Biochemist: What is the target here, and what is being put against it?

Structural biologist: It is SpoVG, a putative septation protein named for its link to spore formation in Bacillus; the chain used may be only one domain. The binder is a nanobody, and both chains are numbered sequentially from their first residue.

Biochemist: Here are the two starting sequences.
Target, SpoVG: MEITKIEIRPMQNEGNLKAFCSVIFDNVFIVHSVKVIEGRNGLFVAMPSRKENNGEFRDIAHPIDNSFRLSLEEQVLHRYQEEIGHSHNGLSAHIITEDVKI
Starting nanobody: QVQLQESGGGLVQAGGSLRLSCAASGNISDFLSLGWYRQAPGKEREFVAGIRGDVTAYADSVKGRFTISRDNAKNTVYLQMNSLKPEDTAVYYCAARPRRGSGYYWGQGTQVTVSS

Co-folded model of the target and the binder:
């Protein structure tokens, strides 16, 4: 199973929710409401969820394989960094490389 | 500040093997995950392989041919690339995601060229 497209919609506020994402698998299946969230230890990816009657949240779509979970999180966060870092972090990574050369 | 330095790239014939290394200036155990990305001319940078703890992940195009590993004592992450194909030709980048913060650290890249 390949992740074939990731759409990032950054939030313009200062809250912990940093982006809504849509993920397309094998060009045939889309999952909406994937989220980039700033936690205590950095950014993480939250799958779409619903609040159940007991007040707990349960994911309605999620990876069941640990390797795929790692791949999904890495690719979503990479795309998020490109989207926001297009103005900052992408330049910082490029500048760091050029600073090493210079 | 953490720096990543890739090595081991070069020219190889199709069906051949290469081993890429990524040396880190900081302790790699301080990273949540480490990985390899690649970028062919005119294409977007794409995920190749990642490692977090004991969990590894691969893009479907390299699964079964490439193996990511790490050696914490040498502060190095590796990409063993077997059964290389011309479509594997790209600049390969090492990436590290810290346990804290929101950024990625990137190496400068190493060229891999697979001739037919």
């Amino acid at each position: 199973m390949e992740i074939t497209k990731i759409e990032i919609r950054p939030m313009q506020n200062e809250g912990n929710l940093k982006a809504f994402c849509s993920v397309i698998f094998d060009n045939v299946f889309i999952v909406h409401s994937v989220k980039v969230i700033e936690g205590r230890n950095g950014l993480f990816v939250a799958m779409p969820s619903r609040k159940e009657n007991n007040g707990e949240f349960r994911d309605i779509a999620h990876p069941i394989d640990n390797s795929f979970r790692l791949s999904l999180e890495e690719q979503v966060l990479h795309r998020y960094q490109e989207e926001i870092g297009h103005s900052h972090n992408g330049l910082s990574a490029h500048i760091i490389t050029e600073d090493v050369k210079i | 500040q953490v720096q990543l330095q890739e090595s081991g790239g070069g020219l190889v014939q199709a069906g051949g093997s290469l081993r890429l290394s990524c040396a880190a200036s900081g302790n790699i155990s301080d990273f949540l995950s480490l990985g390899w990305y690649r970028q062919a001319p005119g294409k977007e940078r794409e995920f190749v392989a990642g490692i977090r703890g004991d969990v590894t992940a691969y893009a479907d195009s390299v699964k079964g041919r490439f193996t990511i590993s790490r050696d914490n004592a040498k502060n190095t992450v590796y990409l063993q690339m077997n059964s290389l194909k011309p479509e594997d030709t790209a600049v390969y980048y090492c990436a590290a995601r810290p346990r804290r913060g929101s950024g990625y650290y990137w190496g400068q890249g190493t060229q891999v060229t697979v001739s037919s």
Where on the target does it sit?

Structural biologist: Mostly on helical residues between Asn66 and Ile84. That surface mixes greasy Leu70 and Leu77 with acidic Glu73 and Glu74, plus His78 and Gln81. Leu43, the loop at Arg40 to Gly42, and the chain start, Met1 and Glu2, lie at the edges. Every structure and every binding result we discuss is a model's prediction, not a laboratory finding.

Biochemist: The first round pairs Val55 to Glu in CDR2 with Ser102 to Val in CDR3. What do the old residues touch?

Structural biologist: Val55 packs against the target's Asn66 and Leu70. Ser102 packs on Leu43, and its backbone hydrogen-bonds to Gln81. The double mutant comes out behind in the prediction, so the start remains the current lead. The model can't place it with confidence, so there are no new contacts to read. A charged Glu probably suits the Leu70 side poorly, but the pairing hides each mutation's share.

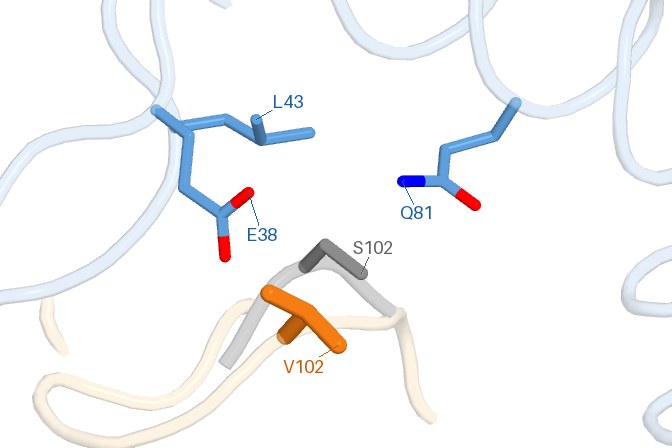
Ser102 to Val is laid onto the earlier design's pose, old side chain gray, new one orange, and target residues Glu38, Leu43 and Gln81 blue. The close-ups each come from a single predicted structure, whose polar contacts are dashed; the text follows the consensus of the predictions, so the two can differ.

Biochemist: Next, Arg52 to Glu in CDR2 together with Gly101 to Ser in CDR3?

Structural biologist: Arg52 packs on the target's Leu70 and forms salt bridges with Glu73 and Glu74, while Gly101 only grazes Gly42 and Leu43. This pair is inferior by the score, and the lead is unchanged. Again no trustworthy pose emerges. Putting a negative charge where a positive one faced two glutamates likely causes repulsion, though Ser101 may contribute.

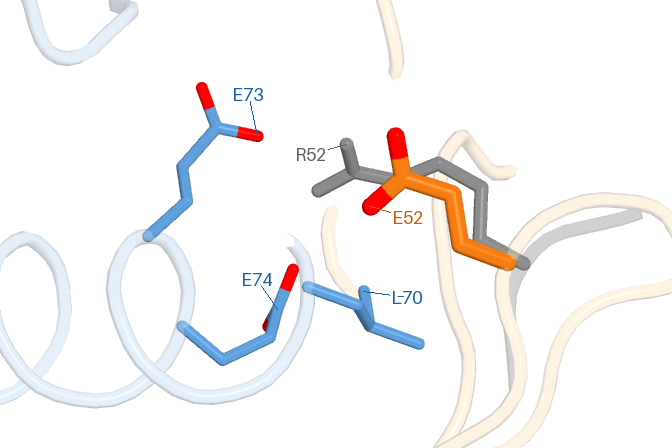
Arg52 to Glu is laid onto the earlier design's pose beside target residues Leu70, Glu73 and Glu74.

Biochemist: Now two CDR2 mutations, Gly50 to Ser and Val55 to Leu. Gly50 has only a glancing contact with the target's Leu70, and Val55 packs on Asn66 and Leu70.

Structural biologist: The result is a better predicted binder, and both mutations are carried forward. The pose shifts. Ser50 now packs on Leu70, and Leu55 reaches Ser67 as well as Asn66 and Leu70, while Tyr104 loses its packing on Leu77. Leucine's extra bulk plausibly fills more of that patch, but the two gains can't be separated.

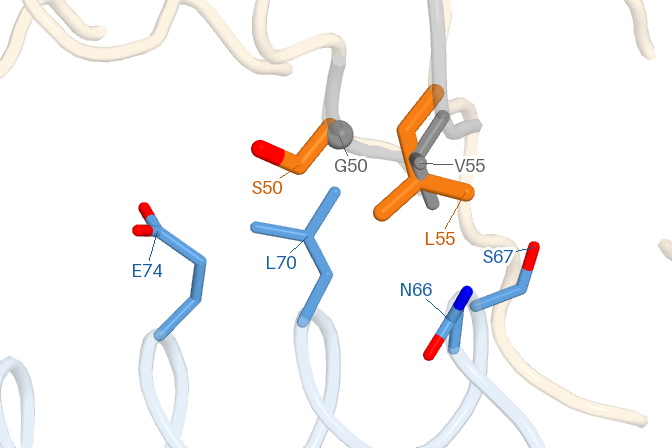
Val55 to Leu and Gly50 to Ser are shown with target residues Asn66, Ser67, Leu70 and Glu74.

Biochemist: On to CDR3, with Arg99 to Glu and Arg100 to His. What do those arginines do?

Structural biologist: Very little; each just brushes the target's Asn41. Even so, the double mutant comes out behind in the prediction, and the current lead holds. Glu99 and His100 still just brush Asn41, and Arg97 gains packing on Leu77 as the pose shifts. The contacts do not explain the loss.

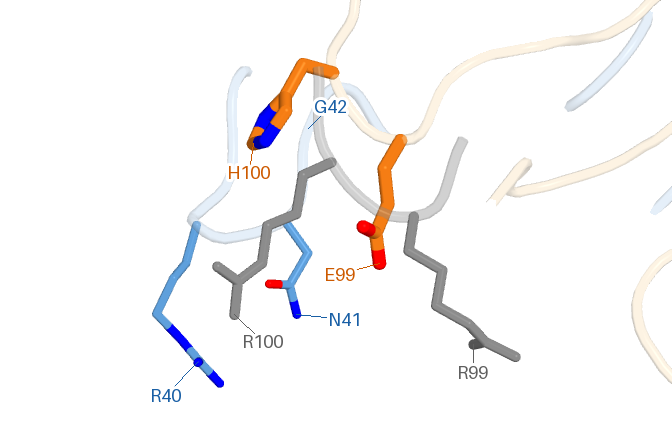
Arg99 to Glu and Arg100 to His are shown near target residues Arg40, Asn41 and Gly42.

Biochemist: Arg52 to Glu returns, this time with Arg99 to Lys. Arg52 still has its salt bridges to the target's Glu73 and Glu74 and its packing on Leu70; Arg99 still only grazes Asn41.

Structural biologist: This one is inferior by the score, and by a large margin, so nothing is carried forward. The model settles on no reliable pose. Lys99 keeps its positive charge, so the charge reversal at 52 is the likelier culprit, though the pairing leaves that unproven.

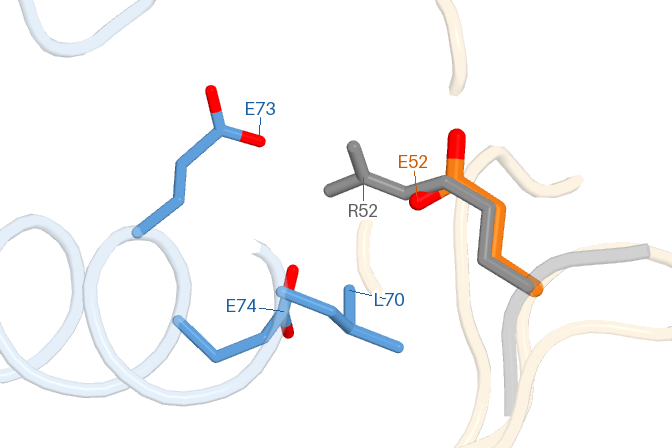
Arg52 to Glu is laid onto the earlier design's pose with target residues Leu70, Glu73 and Glu74.

Biochemist: What about Ser50 to Glu with Ala59 to Thr, both in CDR2?

Structural biologist: Ser50 packs on the target's Leu70, and Ala59 lightly touches Glu2. The pair is a far poorer predicted binder, leaving the lead in place. Its placement is too uncertain to interpret. An acidic residue at 50 would sit near the target's own glutamates, a likely source of repulsion, but Thr59 can't be cleared.

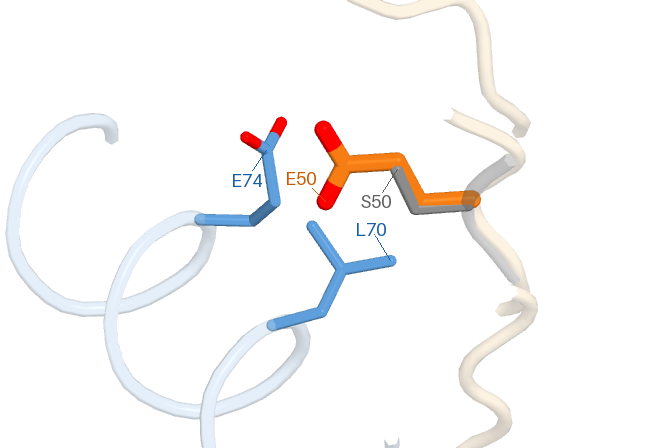
Ser50 to Glu is laid onto the earlier design's pose with target residues Leu70 and Glu74.

Biochemist: The following round changes two CDR3 residues, Arg97 to Tyr and Tyr104 to Arg.

Structural biologist: Arg97 hydrogen-bonds to the backbone of the target's Leu43 and forms salt bridges with Glu73 and Glu74; Tyr104 packs on Gln81. With both replaced, the design lands far behind in the prediction, and the current lead stays. No dependable pose is available. Tyrosine at 97 can't supply the positive charge, which probably matters here, and the effect of Arg104 is not isolated.

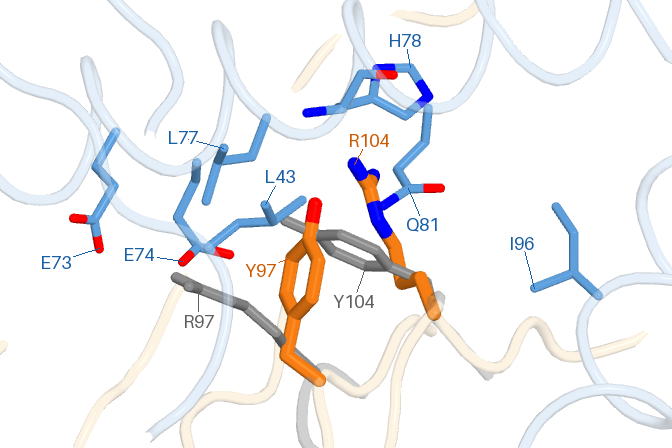
Tyr104 to Arg and Arg97 to Tyr are laid onto the earlier design's pose with target residues Leu43, Glu73, Glu74, Leu77, His78, Gln81 and Ile96.

Biochemist: Two lysines next, Leu32 to Lys in CDR1 and Ala59 to Lys in CDR2. Leu32 has no steady contact, and Ala59 only skims the target's Glu2.

Structural biologist: The double mutant comes out ahead in the prediction, so Lys32 and Lys59 join the lead. Lys59 forms a salt bridge with Glu2, while Lys32 makes slight contact with Asn41, Leu43 and Glu73. The pose also shifts, with Tyr37 hydrogen-bonding to the backbone of Glu74 and Tyr104 packing on Leu77. Opposite charges at 59 and Glu2 offer a sensible reason, but Lys32 may share the credit.

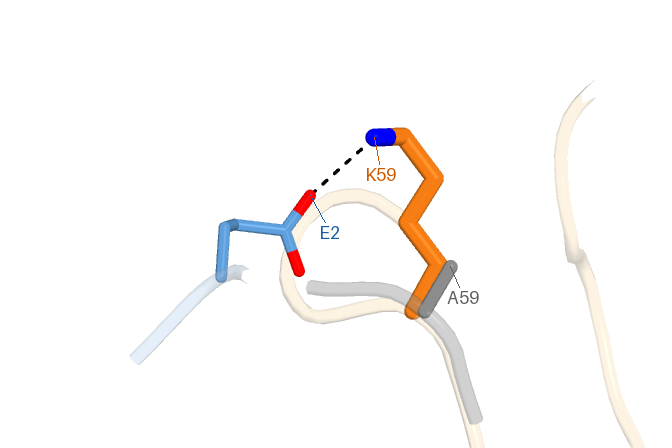
Ala59 to Lys is shown with target residue Glu2.

Biochemist: Then Ser33 to Leu in CDR1 with Arg97 to His in CDR3. Ser33 hydrogen-bonds to the target's Glu74, and Arg97 keeps its bond to the Leu43 backbone and its salt bridges to Glu73 and Glu74.

Structural biologist: That combination is a poorer predicted binder, and the lead is retained. Leu33 packs on Glu73 and His97 on Leu77, so the polar contacts of both old residues vanish. Arg52 also loses its salt bridge with Glu74. New hydrogen bonds from Lys32 to the Leu43 backbone and from Tyr37 to Glu74 don't make up for it. Lost polar and charged pairing is the probable cause, shared between the two positions.

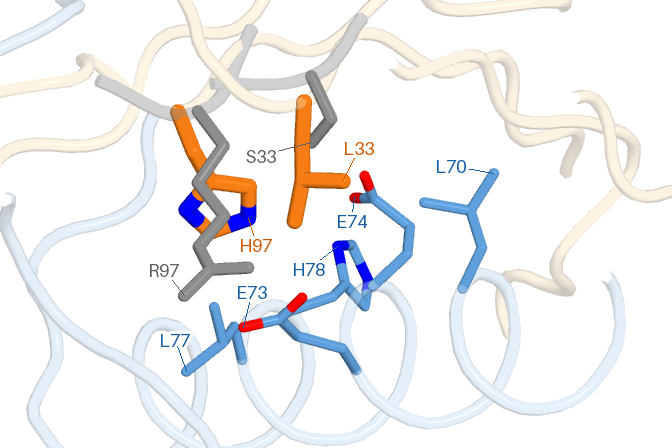
Arg97 to His and Ser33 to Leu are shown in the new pose, the old binder laid onto it, with target residues Leu70, Glu73, Glu74, Leu77 and His78.

Biochemist: Here is a single mutation, Leu55 to Phe. Leu55 packs on the target's Asn66, Ser67 and Leu70.

Structural biologist: By the score it is far inferior, and Leu55 stays. Phe55 packs only on Asn66 in a shifted pose. The larger, flat ring seems not to fit where leucine does, and since nothing else was changed, the drop belongs to this mutation.

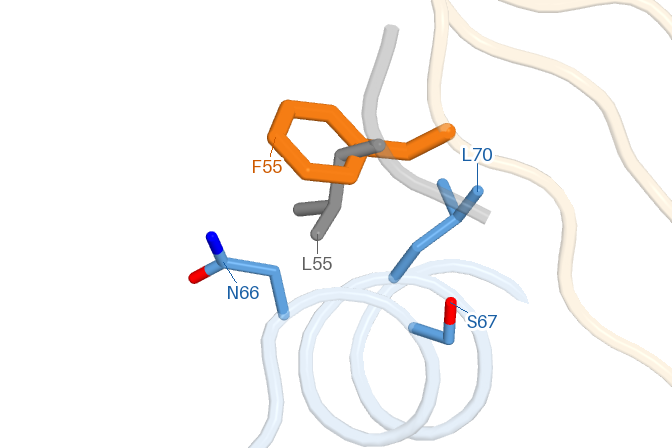
Leu55 to Phe is shown with target residues Asn66, Ser67 and Leu70.

Biochemist: And Thr56 to Ser, also alone? The threonine's backbone hydrogen-bonds to the target's Ser67.

Structural biologist: It comes out level with the current lead in the prediction, so the threonine is kept. Ser56 makes the same backbone bond, which may be why the side chain matters little. Elsewhere, Tyr37 loses its bond to the Glu74 backbone and Ser50 its packing on Leu70, with no clear predicted cost.

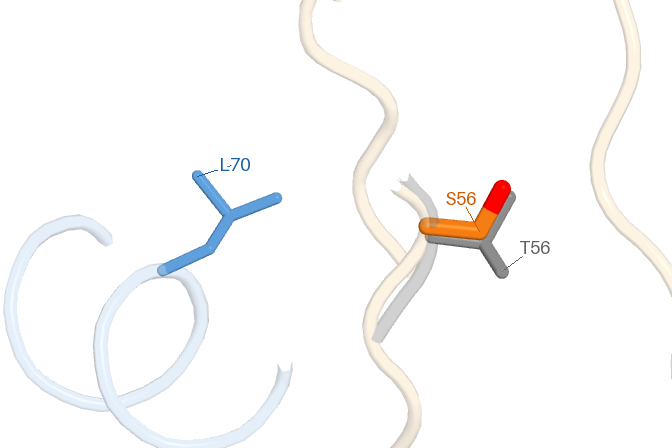
Thr56 to Ser is shown with target residue Leu70.

Biochemist: What happens with Ala57 to Val in CDR2 and Gly103 to Asp in CDR3?

Structural biologist: Ala57 packs against the target's Ser67, Leu70 and Ser71, and Gly103 barely meets Gln81. The pair falls far behind in the prediction and is dropped. There is no confident placement to inspect. Valine may be too bulky for a spot where alanine sits against three residues, but Asp103 adds a charge, and either could be responsible.

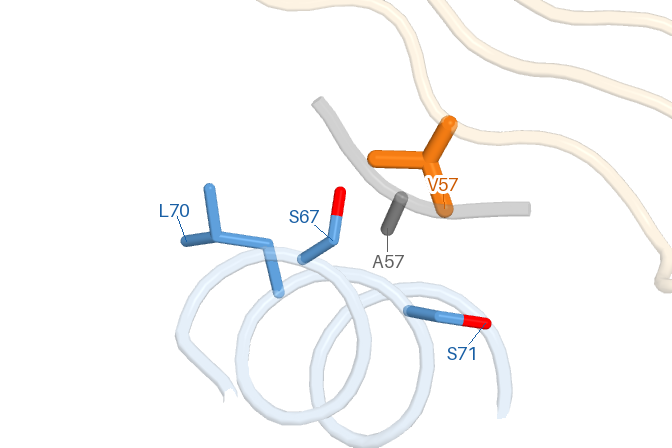
Ala57 to Val is shown with target residues Ser67, Leu70 and Ser71.

Biochemist: Leu55 to Ile comes with Lys59 to Ala. The leucine covers the target's Asn66, Ser67 and Leu70; the lysine holds its salt bridge to Glu2.

Structural biologist: Together they make a poorer predicted binder, and the lead stands. Ile55 keeps Asn66 and Leu70 but not Ser67, and Ala59 has no steady contact. Asp60's backbone bond to Glu2 and Tyr104's bond to Glu74 go too. Losing the lysine's charge opposite Glu2 is a fair explanation, with isoleucine's part unresolved.

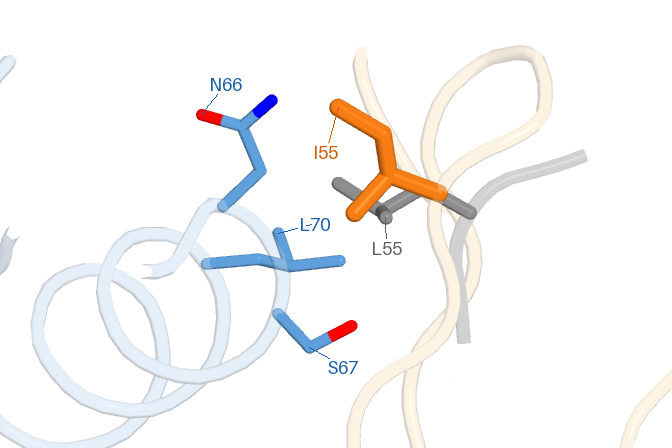
Leu55 to Ile is shown with target residues Asn66, Ser67 and Leu70.

Biochemist: Next up are Lys32 to Gly and Arg97 to Lys. Lys32 has light contact with the target's Asn41, Leu43 and Glu73, and Arg97 bonds to the Leu43 backbone and to both glutamates, 73 and 74.

Structural biologist: The double mutant is inferior by the score, so both old residues remain. Gly32 touches nothing steadily. Lys97 packs on Leu77, without the salt bridges or the Leu43 bond. Ser50 picks up packing on Glu74 and Tyr105 on Ala93. Lysine has arginine's charge, yet it appears unable to replace its contacts here.

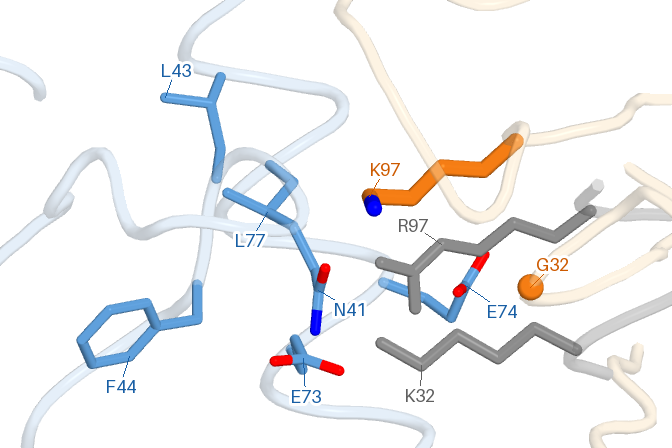
Arg97 to Lys and Lys32 to Gly are shown with target residues Asn41, Leu43, Phe44, Glu73, Glu74 and Leu77.

Biochemist: Arg97 to Lys appears again, now beside Thr56 to Val. The lead's contacts there are the same: Arg97 on Leu43, Glu73 and Glu74, and the backbone of residue 56 on Ser67.

Structural biologist: Once more the variant comes out behind in the prediction, and the lead is untouched. Val56 preserves the backbone bond to Ser67, whereas Lys97 again only packs on Leu77; Ser50 gains packing on Glu74. The lost arginine contacts are the likelier reason, though Val56 is not ruled out.

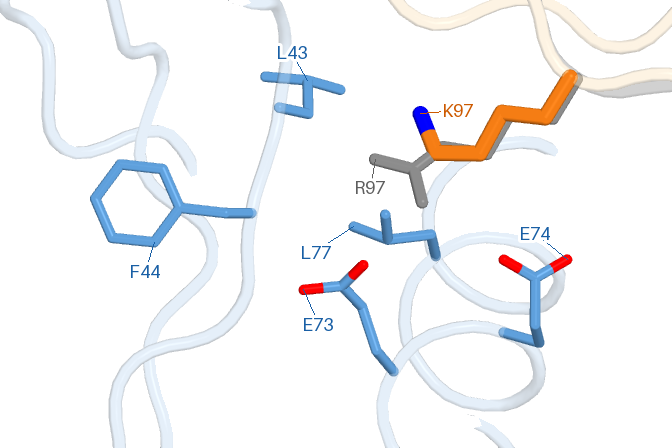
Arg97 to Lys is shown with target residues Leu43, Phe44, Glu73, Glu74 and Leu77.

Biochemist: Back to position 55 for a lone mutation, Leu55 to Tyr, with the leucine still packed on the target's Asn66, Ser67 and Leu70.

Structural biologist: It is a far poorer predicted binder, so leucine remains. Tyr55 packs on Asn66 and hydrogen-bonds to it, but contact with Ser67 and Leu70 disappears as the pose shifts. As with phenylalanine, a large ring seems a bad match, and the added hydrogen bond doesn't rescue it.

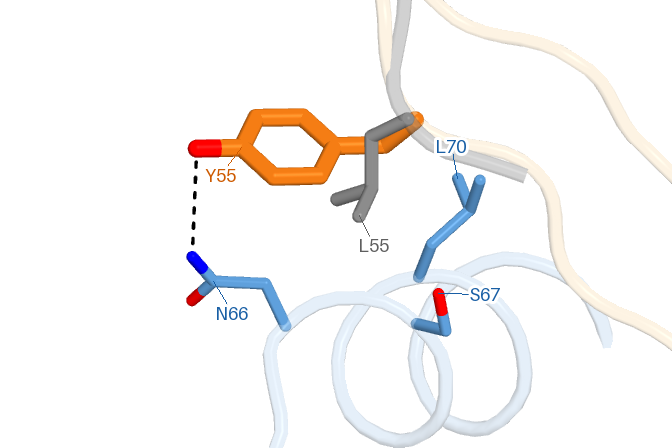
Leu55 to Tyr is shown with target residues Asn66, Ser67 and Leu70.

Biochemist: Another single mutation, Tyr104 to Trp in CDR3. What does the tyrosine offer?

Structural biologist: It hydrogen-bonds to the target's Glu74, side chain and backbone, and packs on Leu77 and Gln81. Tryptophan is far superior by the score and becomes part of the lead. Trp104 gives up those hydrogen bonds but packs on Leu77, His78 and Gln81. In the shifted pose, Ser50 hydrogen-bonds to Glu74 and Arg100 to the backbone of Arg40, while Ser102 loses Leu43. The larger aromatic surface is the likely advantage.

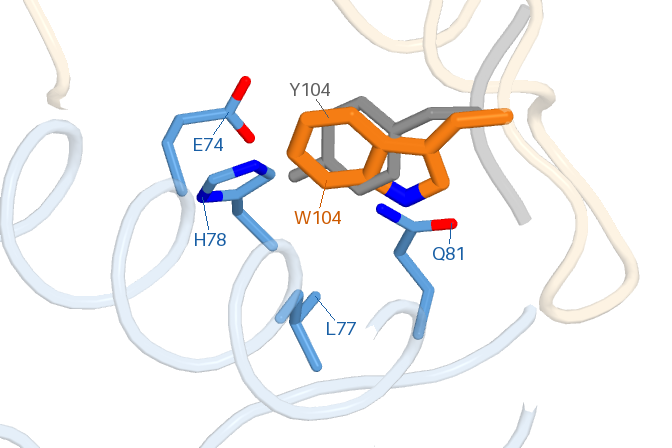
Tyr104 to Trp is shown with target residues Glu74, Leu77, His78 and Gln81.

Biochemist: How about Ser33 to Gly with Leu55 to Gln? Ser33 hydrogen-bonds to the target's Glu74, and Leu55 packs on Asn66, Ser67 and Leu70.

Structural biologist: The pair trails far behind in the prediction, and the lead keeps both residues. The model offers no firm pose. Glycine has no side chain to bond with Glu74, and polar glutamine is probably a weak partner for Leu70; which matters more is open.

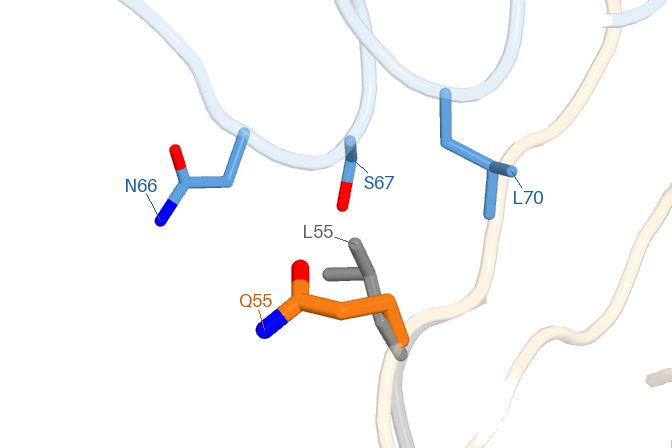
Leu55 to Gln is laid onto the earlier design's pose with target residues Asn66, Ser67 and Leu70.

Biochemist: And Ser50 to Leu with Arg52 to Lys? Ser50 now bonds to and packs on the target's Glu74; Arg52 packs on Leu70 and salt-bridges Glu73.

Structural biologist: By the score this is far inferior, and neither mutation is kept. Leu50 packs on Leu70 and Glu74 but can't hydrogen-bond through its side chain. Lys52 retains both of arginine's contacts. Leu55 loses Ser67 and Leu70, and Arg45 loses His78, despite new bonds from Lys32 to the Asn41 backbone and from Ser102's backbone to Gln81. Leucine crowding its neighbor at 55 is possible, but the contacts don't settle it.

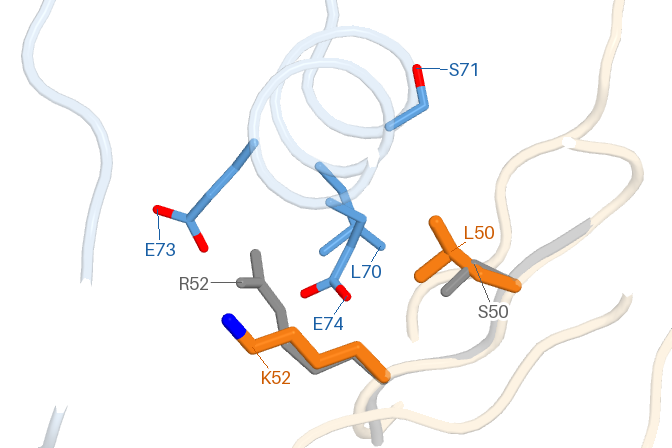
Ser50 to Leu and Arg52 to Lys are shown in the new pose, the old binder laid onto it, with target residues Leu70, Ser71, Glu73 and Glu74.

Biochemist: Which design stands at the end?

Structural biologist: The one with Lys32, Ser50, Leu55, Lys59 and Trp104, a far better predicted binder than the start.
Final nanobody: QVQLQESGGGLVQAGGSLRLSCAASGNISDFKSLGWYRQAPGKEREFVASIRGDLTAYKDSVKGRFTISRDNAKNTVYLQMNSLKPEDTAVYYCAARPRRGSGWYWGQGTQVTVSS

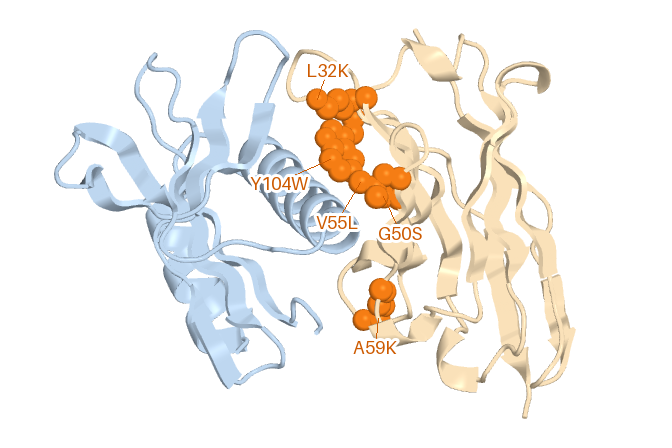
The whole final complex is shown with the target pale blue, the binder pale orange, and the side chains that differ from the start as orange spheres.

Biochemist: So what does this target want from a binder?

Structural biologist: The predictions favor a greasy, aromatic center with positive charge around it. At 104, tryptophan over Leu77, His78 and Gln81 has the clearest support, since it was tested alone. At 55, they favor leucine against Asn66, Ser67 and Leu70; phenylalanine and tyrosine fail there on their own, while glutamate, glutamine and isoleucine did poorly only in company.

Biochemist: And the charges?

Structural biologist: Arginine is favored at 97, facing Glu73 and Glu74; tyrosine, histidine and lysine all came with losses, always beside another mutation. Arginine also looks best at 52, where glutamate twice accompanied a loss and lysine's own effect is unclear. Lysine at 59 suits Glu2, with the same caution about paired changes.

Biochemist: What about the smaller residues?

Structural biologist: Serines at 33 and 50 can hydrogen-bond to Glu74, and alanine at 57 fits closely, though no replacement there was tested alone. At 56 the backbone does the work, and serine serves as well as threonine. The predictions advise against acidic residues facing the target's glutamates and against large rings at 55. Whether any of these designs truly binds is still unknown.